Shaping a nanobody against a BON domain-containing protein

We begin with a nanobody that has no settled way of sitting on its target: the modeling cannot place it with confidence. The target is a BON domain-containing protein from a Planctomycetaceae bacterium, and the sequence used may be just one domain of it.

Target: MTQGLQMESAPRLSSHEQQAIQAASEAVLSSNSHLLNEPVFCSFRDGIIILTGRVRSFYKKQIAQTIVAEIAGVQQVVNQIEVDGSH

Starting nanobody: QVQLQESGGGLVQAGGSLRLSCAASGRNFIILIMGWYRQAPGKERELVATIPAVGDIYYADSVRGRFTIARDNAKNTVYLQMNSLNPEDTAVYYCNALVYDLVGRRIERYWGQGTQVTVSS

Co-folded model of the target and the binder:
Amino acid sequence: MTQGLQMESAPRLSSHEQQAIQAASEAVLSSNSHLLNEPVFCSFRDGIIILTGRVRSFYKKQIAQTIVAEIAGVQQVVNQIEVDGSH
Amino acid sequence: QVQLQESGGGLVQAGGSLRLSCAASGRNFIILIMGWYRQAPGKERELVATIPAVGDIYYADSVRGRFTIARDNAKNTVYLQMNSLNPEDTAVYYCNALVYDLVGRRIERYWGQGTQVTVSS
């Protein structure tokens, strides 16, 4: 029986795998008490998380970025969250 | 580094059941996704099922309803319960893990050595 390669660094990710990492990122965002009821969304592709949505303060925008930057597999965060100063 | 060890393969008659296990061992990693692929003689390796740490379980259409994947997070182990087996399920089954390497800070993919499943008519 021929054994295959045991490890592959920086592998290409299937759509299912990227969706799983994205779901993990969304769970971390939705569980944070500072972001409750804030419409924050993310997408993950090839090590990059793109944050979108609208929050009520710059502090909350920074929280979202800090949270996802620490998620396994994230190499870059593109923070496109808009800050709504009407609070 | 991560090592994957499969077990549970063997010979079974059509209609029977088998349960595969895959244990991940090592240090300094977080498992993102575990799953099973299989390769029948003369065919390309195909995805069977995946179970992510967070998110939806995936099954190939050919096994949906017959196979169940489950995970024991405390043991870093994934299981594949295979019911209603038929000869077309005969293949080498490979465990696969997508992990985050805490030292290298990168995503890595690991494969087990494979376990043979043979379904006789």

Every structure here is a computed model of the pair, and every binding outcome is a prediction drawn from such models, with nothing measured. Residues are numbered sequentially along each chain, without an antibody numbering scheme. Each mutant is made from, and compared with, the best design so far, which we call the reference.

We start with E108A, in the nanobody's CDR3, which is predicted to be tolerated. It removes a negative charge and most of the side chain, but the binder is no easier to place than before. The starting design remains the reference.

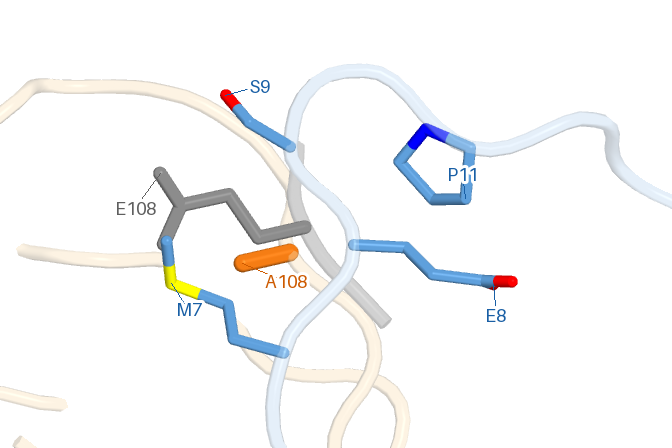
E108A near target Met7, Glu8, Ser9 and Pro11, with the old side chain gray, the new one orange and target residues blue. Here and below, any dashes link polar atoms that lie close in one sampled model; the text counts only contacts that most of the models share.

Next come V54N in CDR2 with Y100L and E108S in CDR3, a combination predicted to be damaging. A hydrophobic residue turns polar, an aromatic ring goes and a charge is lost. With no reliable pose on either side, we cannot say which matters.

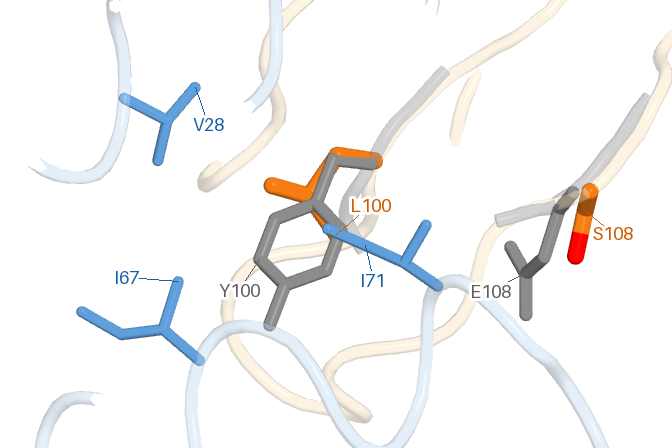
Y100L and E108S, with the old binder laid onto the new pose, near target Val28, Ile67 and Ile71.

The mutant carrying Y58F in CDR2 and E108D in CDR3 is expected to be a weaker binder. Both substitutions are conservative, one dropping a hydroxyl and the other shortening an acid. The placement stays uncertain and offers no explanation.

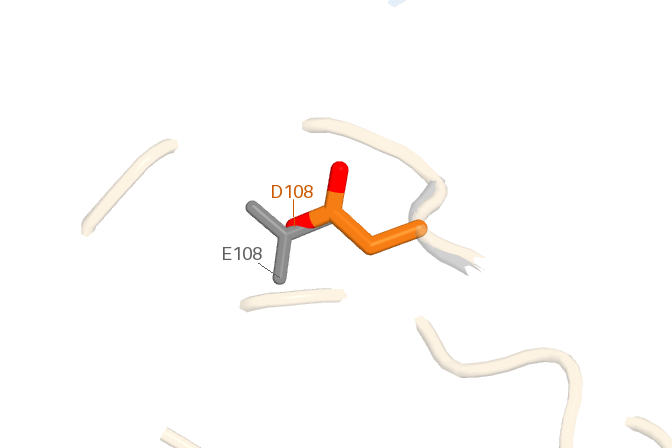
E108D, with the old binder laid onto the new pose and no target residue close enough to draw.

Y110N, at the end of CDR3, is predicted to destabilize the complex. A broad aromatic side chain becomes a small amide, though there are no trustworthy contacts to compare.

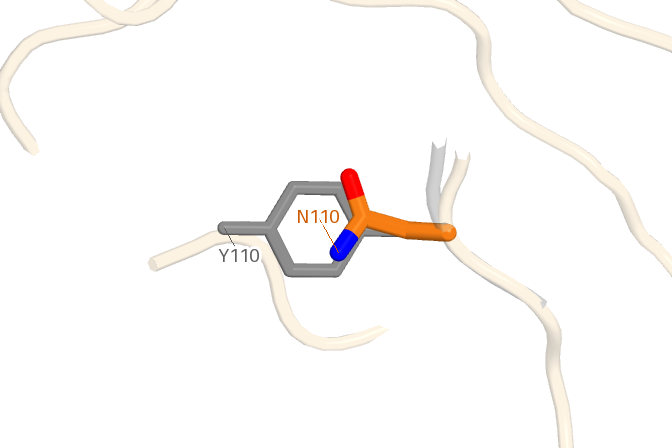
Y110N, with the old binder laid onto the new pose and no target residue within drawing range.

Back in CDR2, Y58T is predicted to be damaging. Threonine keeps a hydroxyl and gives up the ring, and the nanobody still finds no definite site.

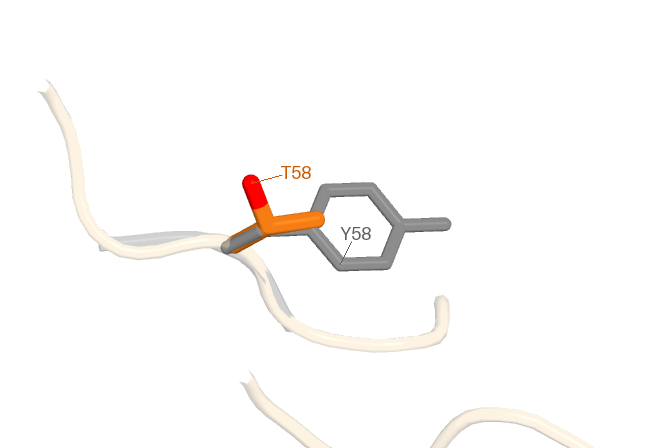
Y58T, with the old binder laid onto the new pose and no target residue near enough to show.

With Y110D, we expect a weaker binder. The pose is unresolved, but asparagine and aspartate have now both fared poorly here, which suggests that small polar side chains are poor replacements for this ring.

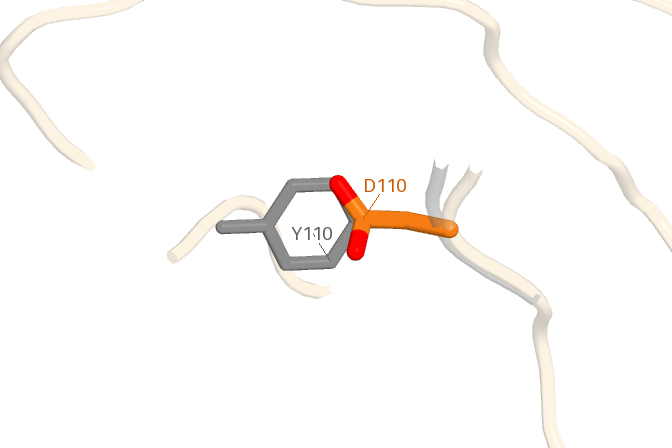
Y110D, with the old binder laid onto the new pose and no target residue close enough to appear.

P52F and V54L in CDR2, together with L98Y in CDR3, are predicted to destabilize the complex. All three add bulk, yet no convincing pose emerges. Our reference is still the starting design.

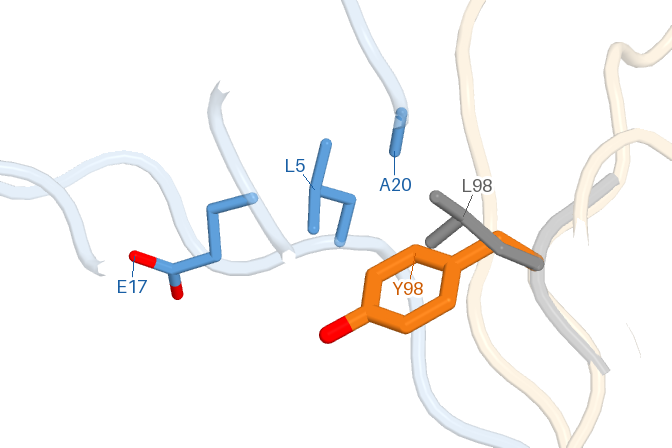
L98Y, with the old binder laid onto the new pose, near target Leu5, Glu17 and Ala20.

Now take Y100Q and I107L, both in CDR3. The pair is predicted to be advantageous, and for the first time the nanobody has a credible position. Its Gln100 rests against target Ala72. Its Leu107 makes a main-chain hydrogen bond with target Ala10 and nestles against Pro11, Leu13, Ala72 and Gly73, which belong to two separate loops of the target. That largely nonpolar surface plausibly suits leucine, although we cannot divide the credit between the substitutions. Both are carried into the new reference.

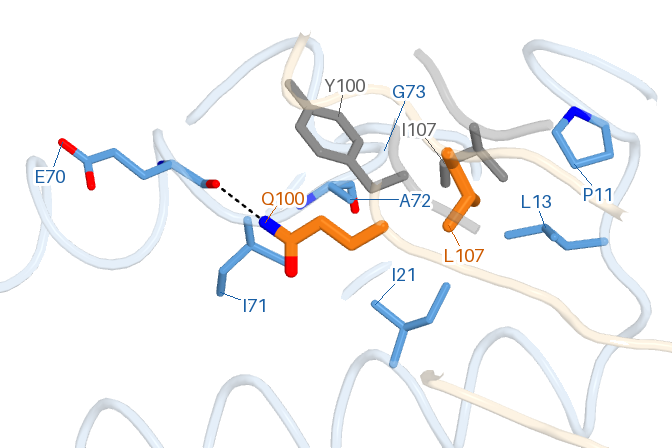
I107L and Y100Q among target Pro11, Leu13, Ile71, Ala72 and Gly73.

On that background, N28T in CDR1, V54N in CDR2 and E108Y in CDR3 are predicted to stabilize the complex. Position 28 has no lasting contact before or after. Binder Val54 lay against target Ala23 and Ala24, and asparagine lets go of them. Glu108 touched target Met7, whereas Tyr108 covers both Met7 and Ser9, as a flat ring can along a strand.

The rest of the interface adjusts too. Binder Gln100 moves from target Ala72 to Gly73 and hydrogen bonds to its backbone, while binder Leu32 takes up Ala72. Binder Ile33 and Leu47 lose touch with target Ala20 and His16, respectively. The gain may come from closer engagement of the strand and loop, but no substitution is isolated. All three join the reference.

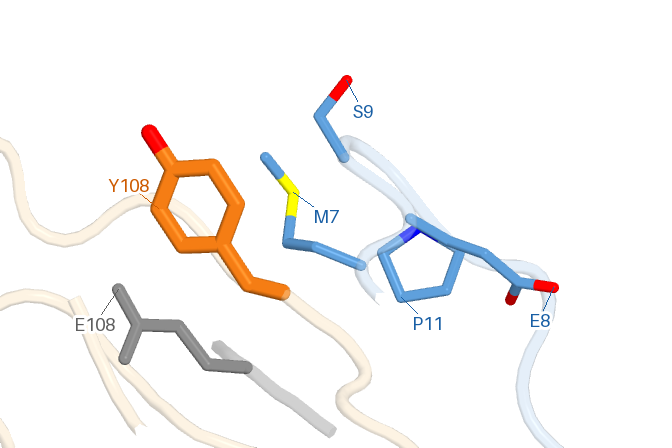
E108Y beside target Met7, Glu8, Ser9 and Pro11.

G104T, in CDR3, is expected to give a stronger binder. Neither glycine nor threonine holds a steady contact with the target. Nearby, binder Arg106 takes over from Leu107 in packing against target Gln75. Threonine allows fewer backbone conformations than glycine, so it may steady the loop, but that is an inference. This mutant becomes the reference.

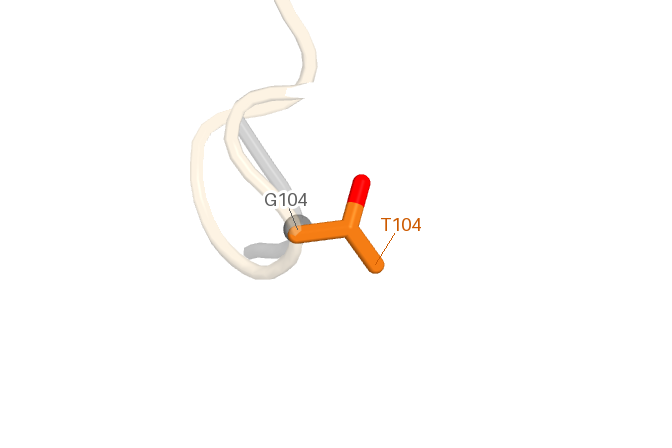
G104T, with no target residue close enough to draw.

Three CDR3 substitutions together, L98Y, L107V and Y110G, are predicted to be severely damaging. In the reference, binder Leu98 lies against target Leu13, and binder Tyr110 against target Met7. Binder Leu107 contacts target Pro11, Gly47 and Gly73, while its backbone hydrogen bonds to Ala10 and Gln75. The mutant can no longer be placed reliably. Crowding at 98, shorter reach at 107 and the missing ring at 110 could each contribute.

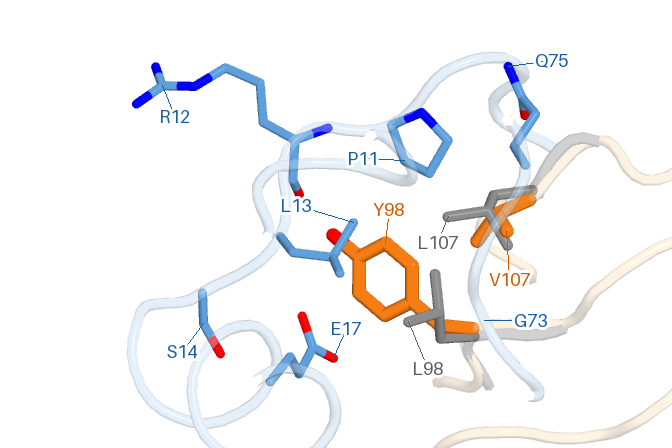
L107V and L98Y, with the mutant laid onto the earlier pose, near target Pro11, Leu13, Glu17, Gly73 and Gln75.

L107I on its own is predicted to destabilize the complex. Isoleucine keeps the hydrogen bonds and the packing on target Pro11 and Gly73, but it loses Gly47 and leans on Gln75, which binder Arg106 gives up. The two side chains are isomers, so shape is the likely issue: branching next to the backbone, as valine also does, seems to fit less well. Leucine stays.

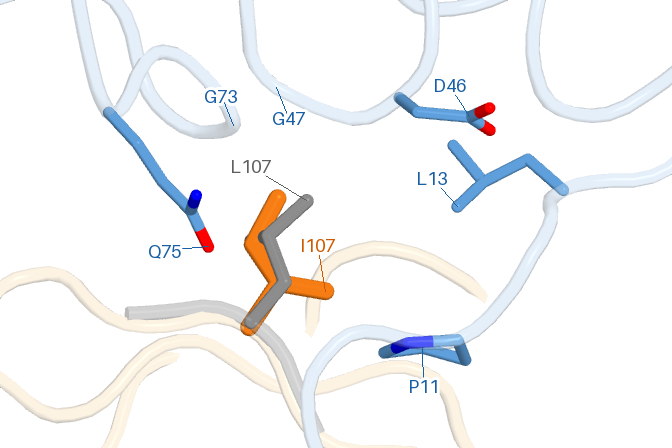
L107I among target Pro11, Leu13, Gly47, Gly73 and Gln75.

One position back, R106K is predicted to be tolerated. Arginine lies against target Gln75, while lysine only grazes it. The positive charge is preserved, and that packing apparently counts for little. The reference keeps arginine.

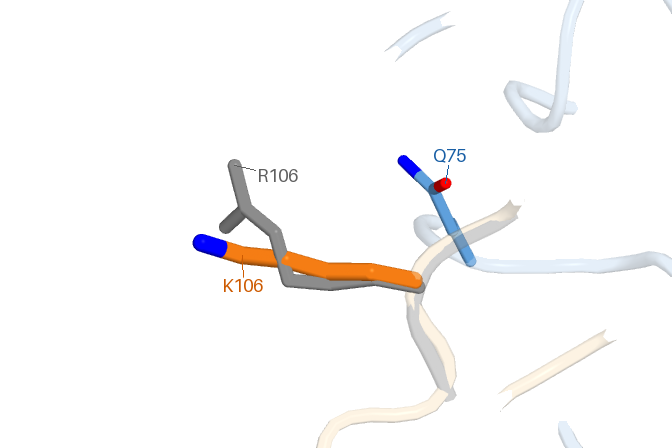
R106K next to target Gln75.

The CDR3 pair N96R and Y108F is expected to make a much weaker binder. Binder Asn96 hardly reached target Glu17, and arginine now forms a salt bridge with it. Phe108 keeps tyrosine's contacts with target Met7 and Ser9. Binder Leu98 also gains Glu17, and target Gln75 passes from binder Arg106 to Leu107. These contacts do not explain so large a loss. Fitting arginine at the base of the loop may be costly, or the tyrosine hydroxyl may matter. Either way, a new salt bridge does not guarantee a better design.

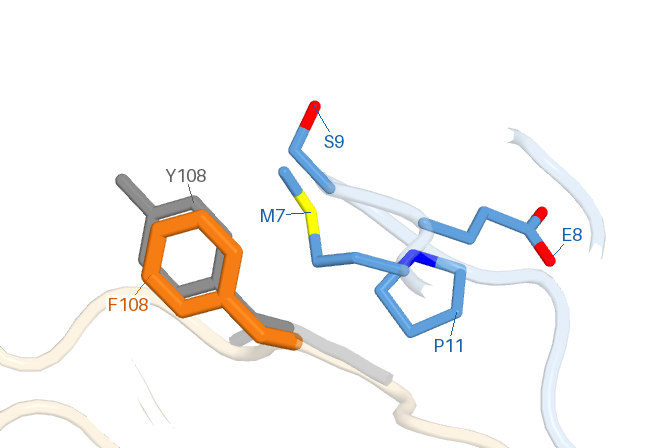
Y108F beside target Met7, Glu8, Ser9 and Pro11.

In CDR2, P52I is predicted to be damaging. Proline and isoleucine both sit against Ala20 on a target helix, so the contacts leave the result unexplained. Proline's ring may help hold the loop in a useful shape, and we keep it.

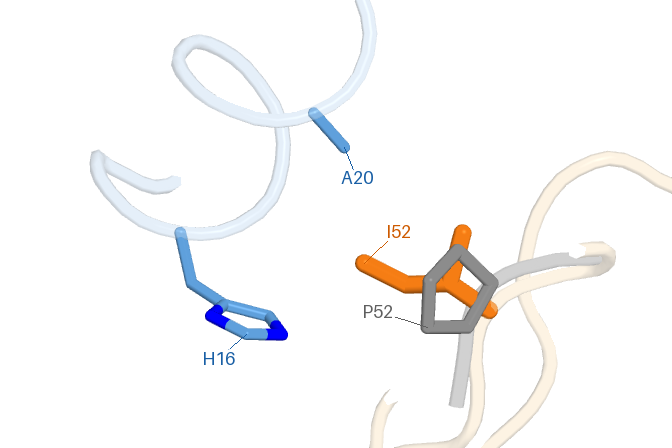
P52I facing target His16 and Ala20.

For Q100F, in CDR3, the prediction is a strongly destabilized complex. Binder Gln100 packs against target Gly73 and hydrogen bonds to the backbone of Gly73 and Val74. Phenylalanine cannot make those bonds, and the pose becomes uncertain. This single substitution argues that the exposed loop backbone needs a polar partner of suitable shape. It also fits the unresolved poses of designs with tyrosine or leucine here.

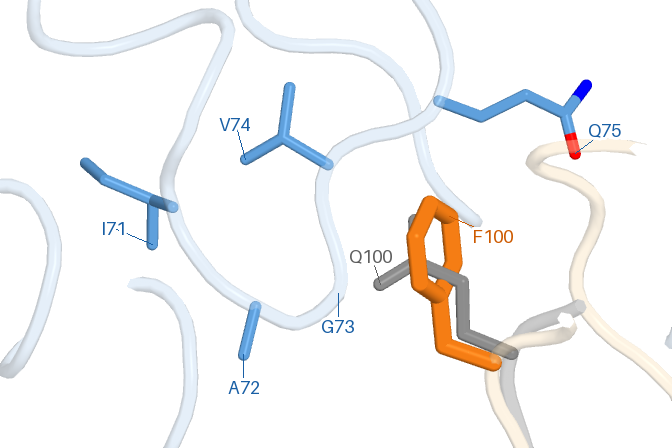
Q100F, with the mutant laid onto the earlier pose, near target Ala72, Gly73, Val74 and Gln75.

Y110F is predicted to leave the stability of the complex about the same. Either ring packs against target Met7, and methionine is a good partner for aromatic side chains. Given the earlier results with asparagine and aspartate, the ring appears to matter more than the hydroxyl. The reference retains tyrosine.

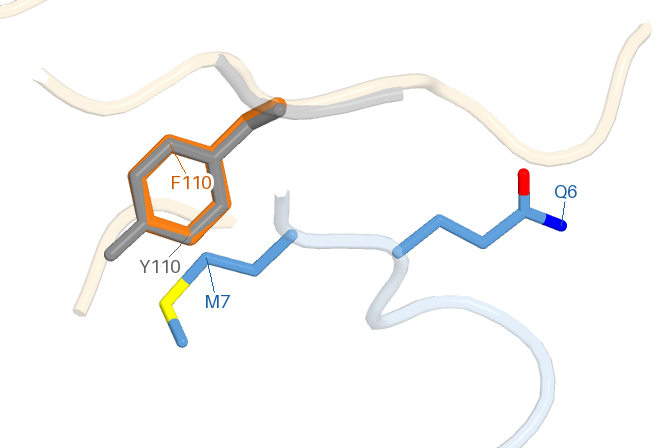
Y110F beside target Gln6 and Met7.

Turning to CDR1, I33A is predicted to be advantageous. Alanine keeps the contact that isoleucine made with target Glu17, and binder Leu98 now reaches Glu17 too. Less bulk beside this charged residue may let the target helix settle more comfortably against the nanobody. Ala33 enters the reference.

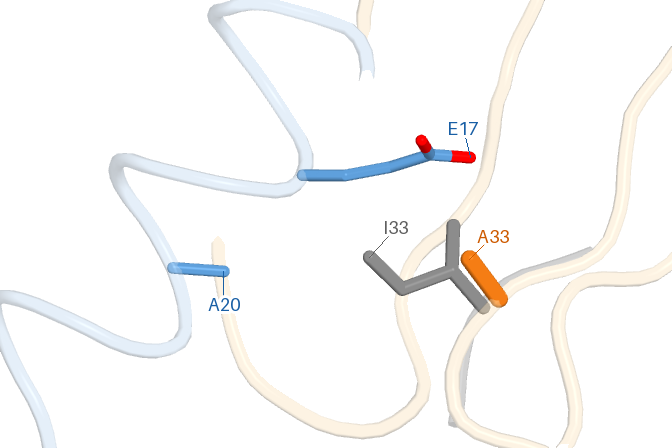
I33A facing target Glu17 and Ala20.

On this background, R106K is again predicted to be tolerated. This time lysine packs against target Gln75 just as arginine does, so either long, basic side chain seems to serve. The reference is unchanged.

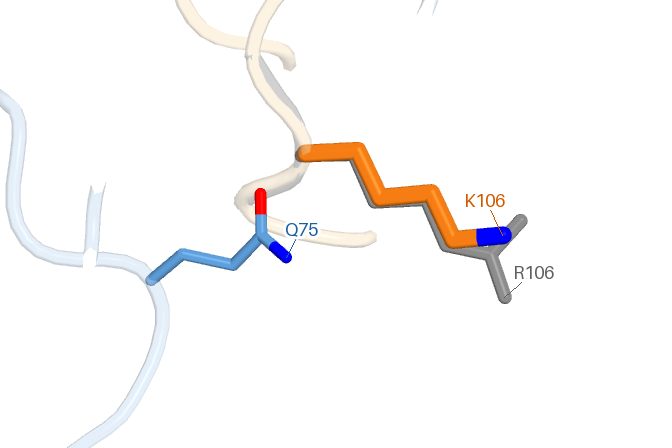
R106K alongside target Gln75.

The best design overall therefore carries N28T, I33A, V54N, Y100Q, G104T, I107L and E108Y. It has a confidently modeled interface and is expected to be a far stronger binder than the starting nanobody.

Final nanobody: QVQLQESGGGLVQAGGSLRLSCAASGRTFIILAMGWYRQAPGKERELVATIPANGDIYYADSVRGRFTIARDNAKNTVYLQMNSLNPEDTAVYYCNALVQDLVTRRLYRYWGQGTQVTVSS

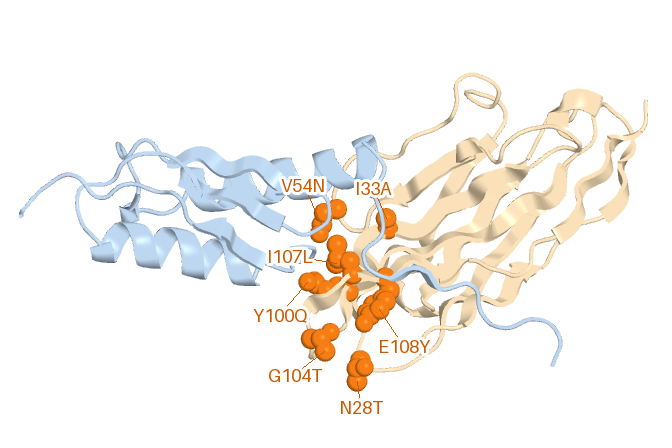
The whole final complex, with the target pale blue, the binder pale orange and the side chains that differ from the start as orange spheres.

So what does this target want? The predictions favor a CDR3 that runs along its N-terminal segment while gripping the loop around Gly73. Binder Leu107, Arg109 and framework Trp111 make main-chain hydrogen bonds with target Ala10, Glu8 and Gln6, respectively. Binder Arg109 also forms a salt bridge with target Glu17, and binder Arg105 bonds to the backbone of target Ala69, Ile71 and Val74. Neither arginine was varied, so their importance is inferred from the model alone.

Among the side chains tested, the predictions favor glutamine at binder position 100 for the target's loop backbone, and leucine at 107 against Pro11 and Gly73. They favor aromatic rings over target Met7, with tyrosine at 108, though it was never tested alone, and tyrosine or phenylalanine at 110. Facing the helix, they prefer a small alanine at 33 and proline at 52, supported by binder Leu98 and Tyr58. Threonine beats glycine at 104 without a steady contact, and 106 accepts arginine or lysine.

The predictions argue against an aromatic at 100, a side chain branched next to the backbone at 107, isoleucine at 52 and small polar residues at 110. Arginine at 96 and tyrosine at 98 also call for caution, although each was tried only alongside other substitutions.